The target is large ribosomal subunit protein bL21: MYAVVKTGGKQYKVAAGEKLKVEQIPADVGAEITLDQVLAVGAGDQLKVGAPLVSGAAVKATVISHGRHDKVKIFKMRRRKHYQKHQGHRQNYTELRIDSIVA

The starting design is a 78-residue minibinder: QNFVLELNFGPGSSEEFKDMMLEMAVKVFEAAEKGSDSKSEWYEMRDYLKDKLKKMPLSKNQRAAVEKLIAIIEKMIQ

Structure prediction before any mutation:
């Protein structure tokens, strides 16, 4: 069984037991959270799709960590420290473990 | 209703087909939720699915599922 959830303006296909990094969520490490913006739920040869959400569906997850995406090395930095403005370059993430899908 | 569409593909559906159907279904219902006035997006989705009906070897259940999405799209075009 899998679900498609929307959080932080992005969509993620998830299944129980998976880990994923999502847009930062303001929750403490170890907290159980509920992702209730469920766009679809699939099991076997069946698919349920919401308009726009599957009402009553939810994904239970546990916060594993928070962090920032490491930047890759950028060659030519010696001219003037990237010489570009990196608004949003410090994109923070929250790592989740998917505990269950309620559908 | 808590959800609008149930699709049943029947046994033997490939993951590729199921992923295509998932992606299209989500796209259709997000477009409907926006209340978009752009008919070109609706026409593109409809034409894509109609092309799949013509070109893919689909089972009876798979064909019915694709046709359900097309019917929803055509209702939005009217």
């Amino acid at each position: 069984m899998y679900a498609v959830v929307k959080t932080g303006g992005k969509q993620y296909k998830v299944a129980a037991g998976e880990k994923l990094k999502v847009e930062q969520i303001p929750a403490d490490v170890g907290a159980e959270i509920t992702l209730d913006q469920v766009l679809a739920v699939g099991a076997g040869d069946q698919l349920k799709v919401g308009a726009p959400l599957v009402s009553g569906a939810a994904v239970k997850a546990t916060v594993i960590s928070h962090g920032r995406h490491d930047k890759v090395k950028i060659f030519k930095m010696r001219r003037r420290k990237h010489y570009q403005k990196h608004q949003g370059h410090r994109q923070n993430y929250t790592e989740l473990r998917i505990d269950s899908i309620v559908a | 209703q808590n959800f609008v569409l149930e699709l049943n593909f029947g046994p033997g559906s490939s993951e590729e087909f199921k992923d295509m159907m998932l992606e299209m279904a989500v796209k259709v219902f997000e477009a409907a939720e926006k209340g978009s006035d752009s008919k070109s997006e609706w026409y593109e989705m409809r034409d894509y699915l109609k092309d799949k009906l013509k070109k893919m070897p689909l089972s009876k259940n798979q064909r019915a599922a694709v046709e359900k999405l097309i019917a929803i799209i055509e209702k939005m075009i009217q």

The site centres on target residues G44 to P52. The binder's first strand and the following loop pair with this stretch, with backbone hydrogen bonds from L5, L7 and F9 to target V49, L47 and D45. The binder's first helix covers the adjoining surface, where L22 rests against target Y2, V4, K13 and L47.

All structures and binding effects here are computed predictions rather than measurements. Each candidate is made from the best design so far, the incumbent, and compared with it.

## Candidate 1: F3->Y

Binder F3, early in the first strand, only grazes target V49 and G50. According to the model, F3->Y likely has no effect on binding. Y3 lies against target A51 and forms a backbone hydrogen bond with it, but binder V26 loses its packing against target L39, so the changes may cancel. The starting design stays.

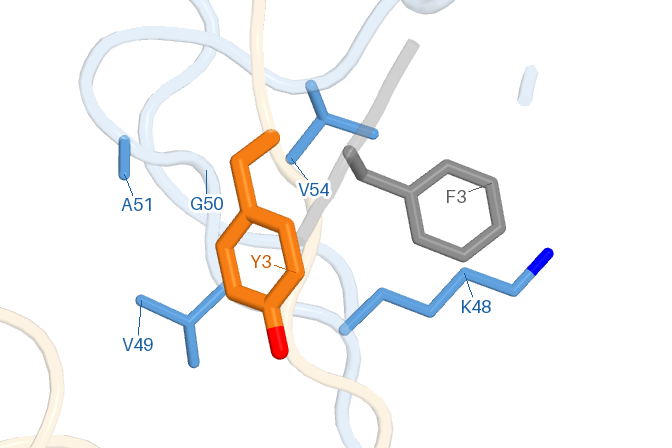
F3->Y near target V49, G50 and A51, with the old side chain gray, the new one orange and target residues blue. Each close-up shows one of several predicted models, with close polar atoms joined by dashes; only those that persist from model to model count as bonds in the text.

## Candidate 2: L7->F

In the binder's strand, L7 both touches target L47 and pairs with its backbone. The predicted consequence of L7->F for complex formation is no real difference. F7 keeps those contacts and also reaches target V49, while binder N8 slips off target Q46. A larger hydrophobic side chain seems to fit without net benefit, and L7 stays.

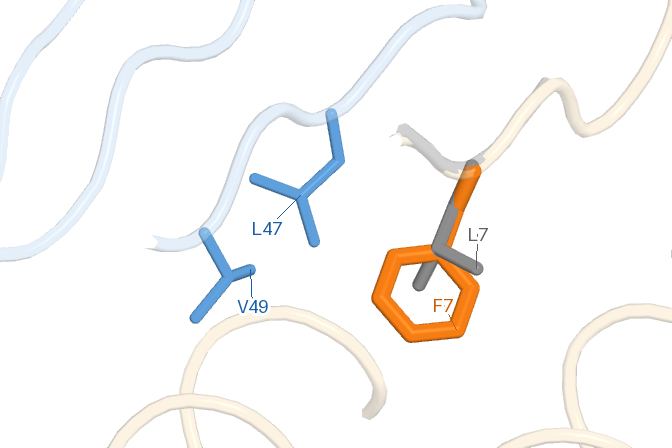
L7->F beside target L47 and V49.

## Candidate 3: F29->M

F29, on the binder's first helix, covers target V49, G50 and A51. Predicted binding after F29->M is improved, tentatively. M29 keeps target V49 and A51 but gives up G50. The contacts alone do not explain the gain, though flexible methionine may settle here more easily than a rigid ring. This candidate becomes the incumbent.

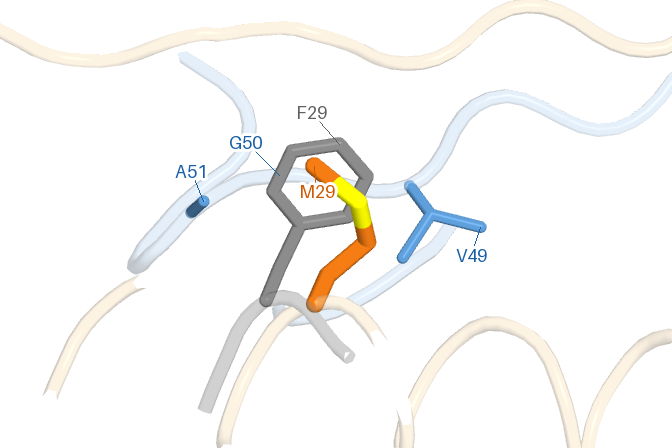
F29->M with target V49, G50 and A51.

## Candidate 4: N8->E, G10->Y, E33->A

The binder's strand residue N8 lies against target Q46, loop residue G10 skims target D45, and helix residue E33 meets target P52. This variant's modelled grip is far looser than before. E8 has only faint contact with target D45 and Q46, Y10 adds little, and A33 retains target P52. An acid near target D45 or the loss of a flexible glycine could be responsible, but the effects cannot be separated. None is kept.

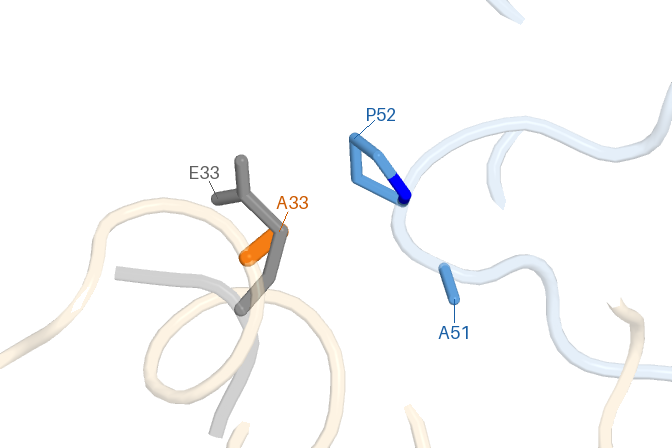
E33->A next to target A51 and P52.

## Candidate 5: F3->Y

With M29 in place, binder F3 has a backbone hydrogen bond to target A51. The computed reading of F3->Y here is probably no real difference in affinity. Y3 loses that bond and only brushes target G50 and A51, which suggests that this end of the strand is loosely held. The incumbent stands.

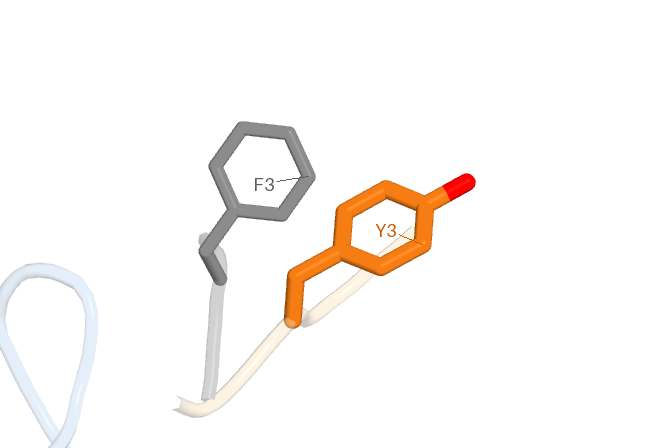
F3->Y, with no target residue near enough to be drawn.

## Candidate 6: F3->L, L5->K, E33->R

Binder F3 pairs with target A51, L5 pairs with and leans on target V49, and E33 touches target P52. Together, the mutations are predicted to make the binder far inferior to the incumbent, and they are dropped. Both backbone bonds survive, but K5 no longer packs against target V49, R33 sits near the positive target K6, and binder E30 loses its hydrogen bond to target Q11. Lost hydrophobic contact and charge repulsion are both plausible causes.

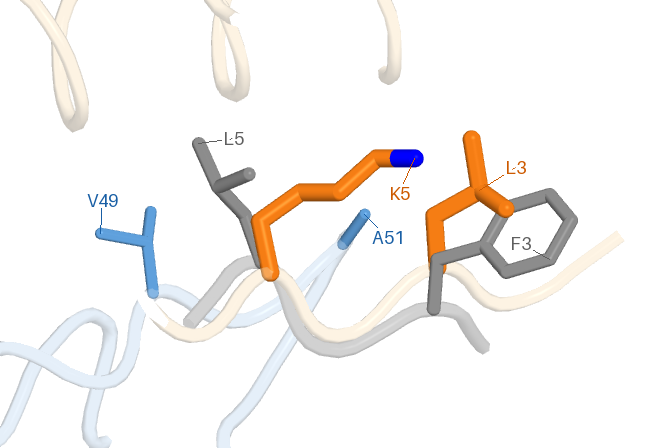
L5->K and F3->L alongside target V49 and A51.

## Candidate 7: F9->N

F9, in the loop after the binder's strand, bonds to the backbone of target D45 and nestles against target D45 and L47. From what the model says, F9->N likely diminishes binding greatly. N9 hardly reaches the target, and the strand slips: L5 and L7 lose their backbone bonds, and F3 pairs with target V49 instead. The ring at position 9 apparently helps hold the strand in register, and it stays.

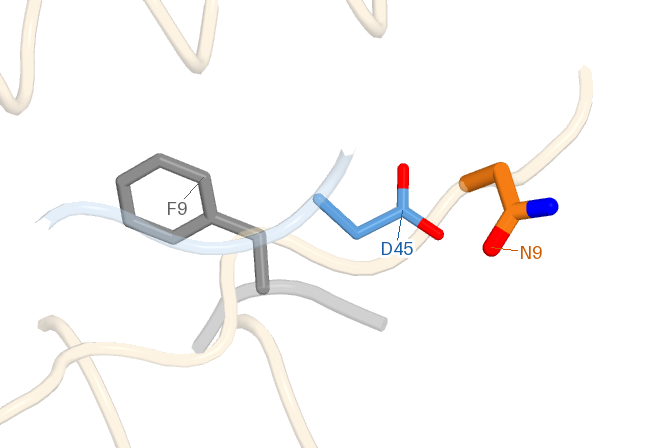
F9->N near target D45, with the old binder laid onto the new pose.

## Candidate 8: E6->I, L7->V, K18->R

Binder E6 and L7 contact target K48 and L47, while helix residue K18 forms a salt bridge with target D45 and a hydrogen bond to the backbone of target G44. The expected consequence for complex formation is a large loss. I6 shifts to target Q46, V7 holds on to target L47, and R18 makes neither of lysine's bonds. Binder N8 and F9 also lose packing, so the damage may be spread over strand and loop. The set is discarded.

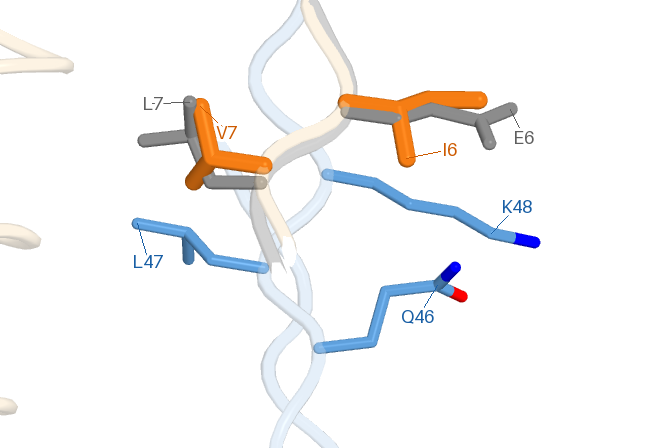
L7->V and E6->I with target Q46, L47 and K48.

## Candidate 9: V4->E

The binder's V4, in the strand, touches target K48. Modelled binding after V4->E is unchanged, tentatively. E4 adds a salt bridge to target K48, packing against target V54 and hydrogen bonds to target S55. Such polar contacts may only repay the cost of stripping water from the groups involved. The mutation is not carried forward.

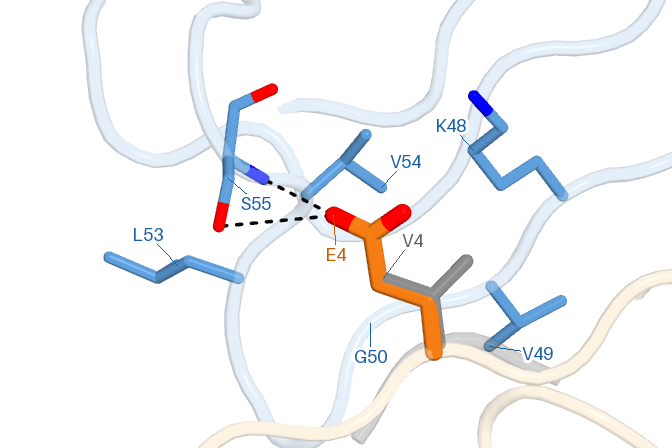
Binder V4->E among target K48, V54 and S55.

## Candidate 10: V26->W

In the incumbent, helix residue V26 sits loosely by target Q11, L39, A40 and V49. The V26->W variant's predicted grip is looser than before. W26 presses against target V4, Q11 and L39, but binder E30 loses its hydrogen bond to target Q11. The large ring may disturb its neighbours more than its own contacts are worth, and valine stays.

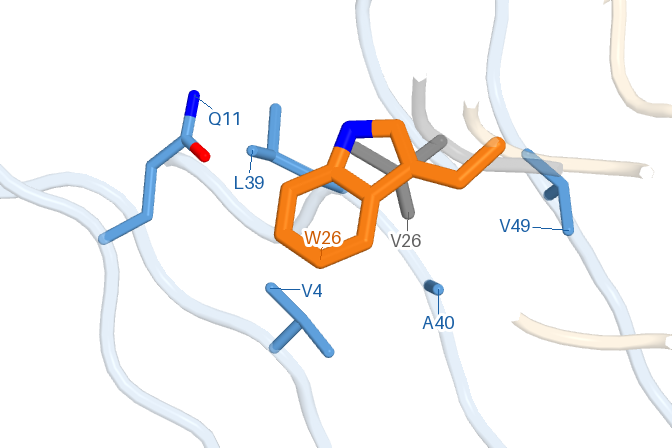
V26->W facing target V4, Q11 and L39.

## Candidate 11: F3->A, V4->A, F9->H

Binder F3 pairs with target A51, binder V4 touches target K48, and F9 holds target D45 and L47. The computed reading is probably a large loss in affinity. The model cannot place this binder reliably, so there are no new contacts to interpret. Removing hydrophobic bulk at both ends of the strand may unseat it, in line with F9->N. The incumbent remains.

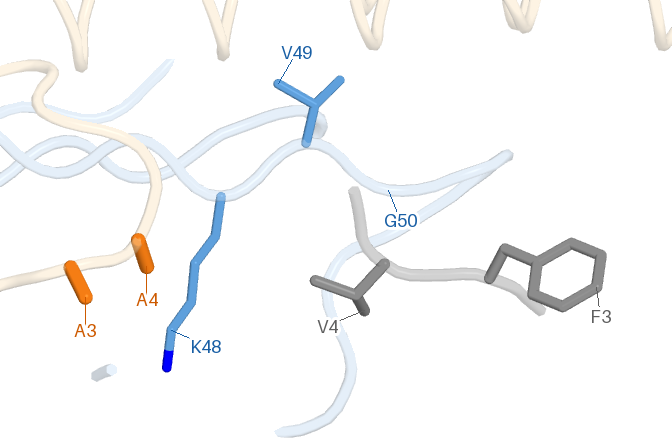
Binder F3->A and V4->A near target K48, V49 and G50, with the variant laid onto the earlier design's pose.

## Candidate 12: E6->Y, G10->N, M29->I

Binder E6 rests on target K48, G10 is just within reach of target D45, and M29 covers target V49 and A51. These mutations are expected to leave the binder far inferior to the incumbent. No trustworthy bound arrangement emerges, so contacts offer no explanation. Branched isoleucine might fit the helix poorly, or the loop might need glycine. All are set aside.

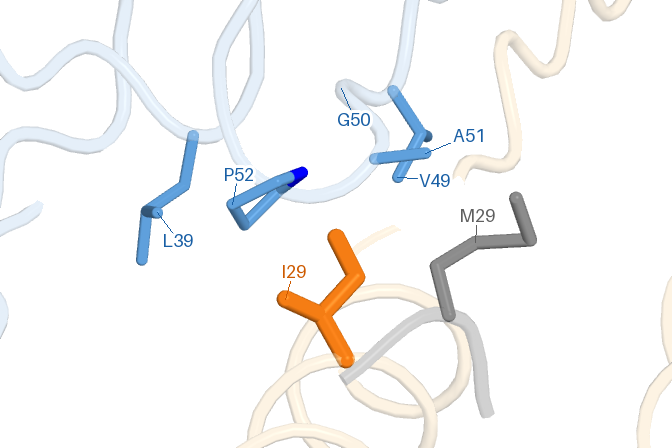
M29->I with target L39, V49, A51 and P52.

## Candidate 13: G10->K

G10, in the binder's loop, makes only glancing contact with target D45. The model suggests that G10->K sharply diminishes binding. K10 forms no salt bridge with that aspartate, binder N8 leaves target Q46, and binder K18 loses its bond to target G44. Glycine probably permits a loop shape that other residues resist, and it is retained.

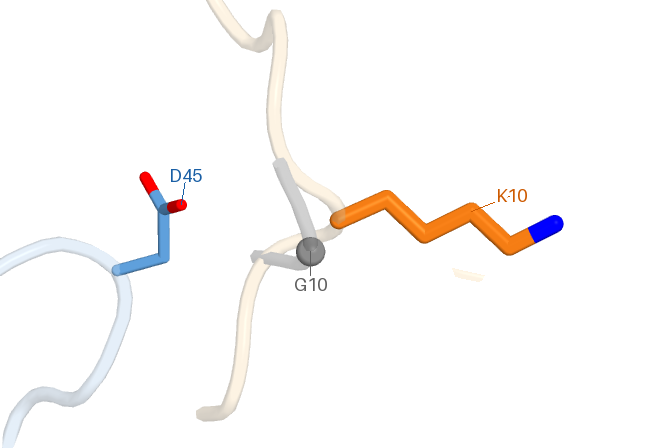
G10->K beside target D45.

## Candidate 14: V26->N

Binder V26 faces target Q11, L39, A40 and V49 with little direct contact. The predicted consequence of V26->N for complex formation is a loss. N26 hydrogen-bonds to target Q11, while binder E30 ceases to. As with tryptophan, the replacement seems to upset an arrangement that small, nonpolar valine leaves intact. V26 stays.

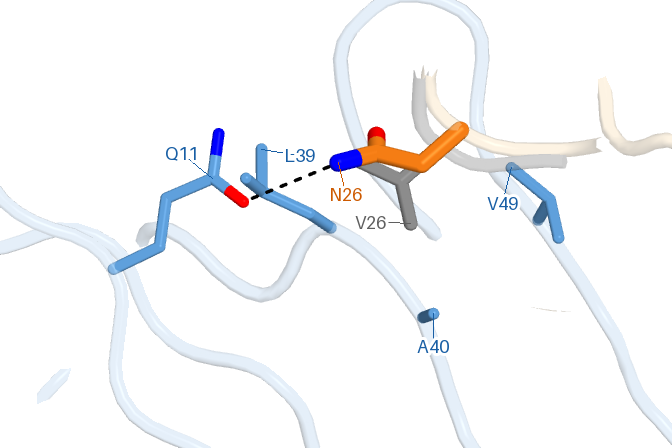
V26->N among target Q11, L39, A40 and V49.

## Candidate 15: N2->M

N2, just before the binder's strand, lightly brushes target A51, P52, L53 and S55. Computed binding after N2->M is unchanged, tentatively. M2 merely grazes target A51, so this position probably lies too far out to matter much. The incumbent is kept.

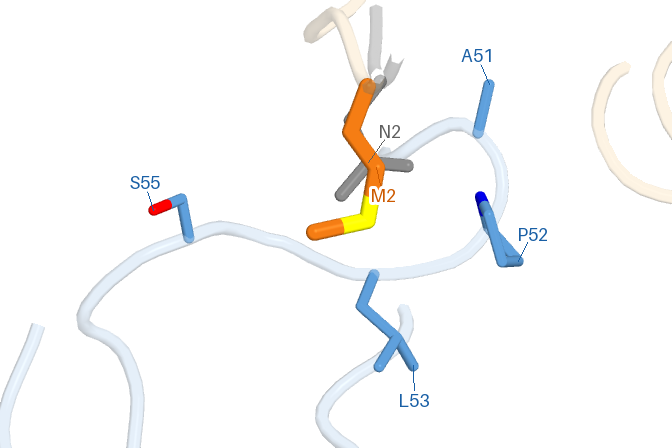
N2->M near target A51, P52, L53 and S55.

## Candidate 16: F3->Y, K18->R, E30->Q

Binder F3 pairs with target A51, K18 bonds to target G44 and D45, and helix residue E30 hydrogen-bonds to target Q11. This variant's modelled grip is tighter than before. Y3 adds packing against target A51, and Q30 bonds to the backbone of target P52. R18 gives up lysine's bonds, while binder S13 gains one to target D45.

Unlike glutamate, glutamine can donate a hydrogen bond to a backbone carbonyl, which may help. F3->Y alone looks neutral, but the other mutations are not isolated, so the credit belongs to the set. All three enter the incumbent.

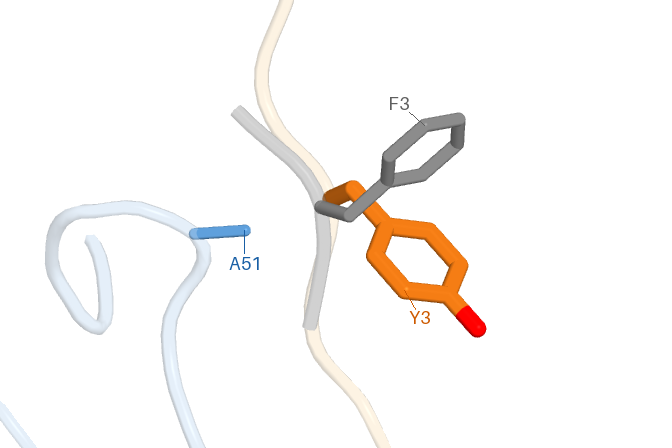
F3->Y against target A51.

## Candidate 17: L7->H

Binder L7 still meets target L47 through both backbone and side chain. The model's reading of L7->H is probably a large loss in affinity. H7 keeps the backbone bond but loses the packing, and target D45 trades binder S13 for R18. Since phenylalanine is tolerated here, polarity is a likelier problem than size. Leucine remains.

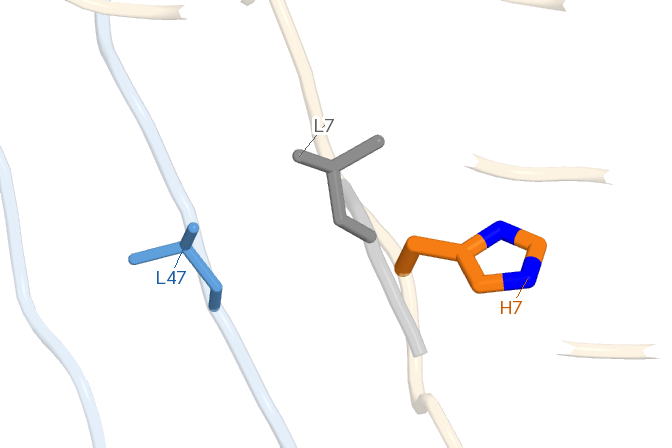
L7->H next to target L47.

## Candidate 18: E33->A

E33, late in the binder's first helix, lies against target P52. E33->A is predicted to make the binder superior to the incumbent, and it is kept. A33 touches both target A51 and P52, and Q30 gains a bond to the backbone of target G50, although Y3's packing and S13's bond disappear. The small side chain may let the helix sit closer. Its presence in candidate 4 suggests that the loss there comes from the accompanying mutations, though the backgrounds differ.

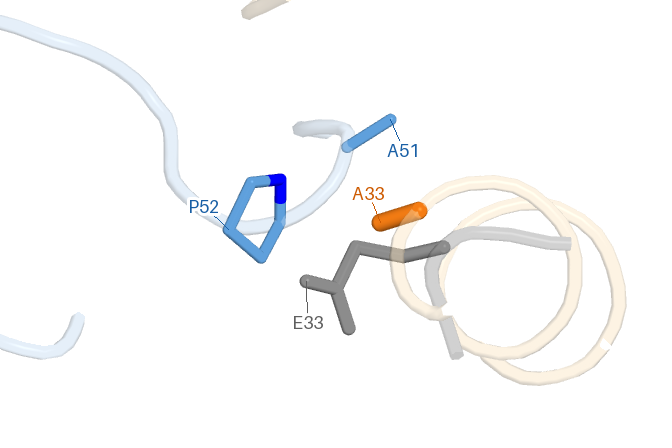
E33->A with target A51 and P52.

## The resulting design

The best design overall is candidate 18: QNYVLELNFGPGSSEEFRDMMLEMAVKVMQAAAKGSDSKSEWYEMRDYLKDKLKKMPLSKNQRAAVEKLIAIIEKMIQ

It carries F3->Y, K18->R, F29->M, E30->Q and E33->A. Its interface is modelled with confidence, and it is predicted to bind far better than the start.

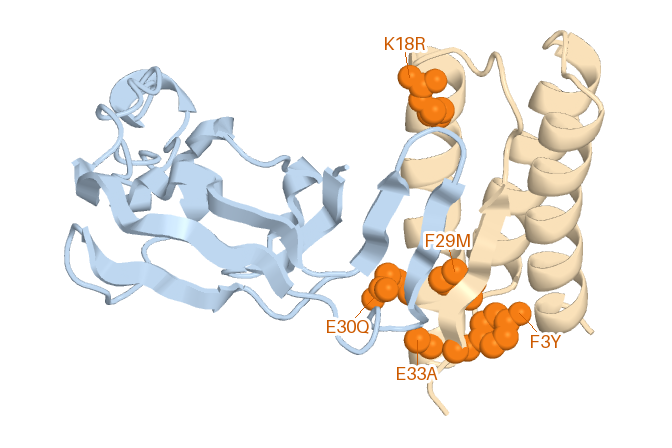
The final complex, with the target pale blue, the binder pale orange and side chains that differ from the start as orange spheres.

The predictions favor a binder whose positions 3, 5, 7 and 9 pair with the backbone of target A51, V49, L47 and D45. They favor a hydrophobic side chain at 7 and probably at 5, phenylalanine at 9 and glycine at 10, while binder positions 2 to 4 tolerate the single mutations tried.

On the helix, the preferred design has modest valine at 26, flexible methionine at 29 over target V49 and A51, and small alanine at 33 against target P52, with Q30 bonding to the target backbone. Binder L22 and A25 supply further packing and D19 forms a salt bridge with target K13, though none of these is varied. The predictions argue against polar replacements at 7 or 9, a bulky or polar residue at 26 and, less certainly, positive charge at 5 or 33.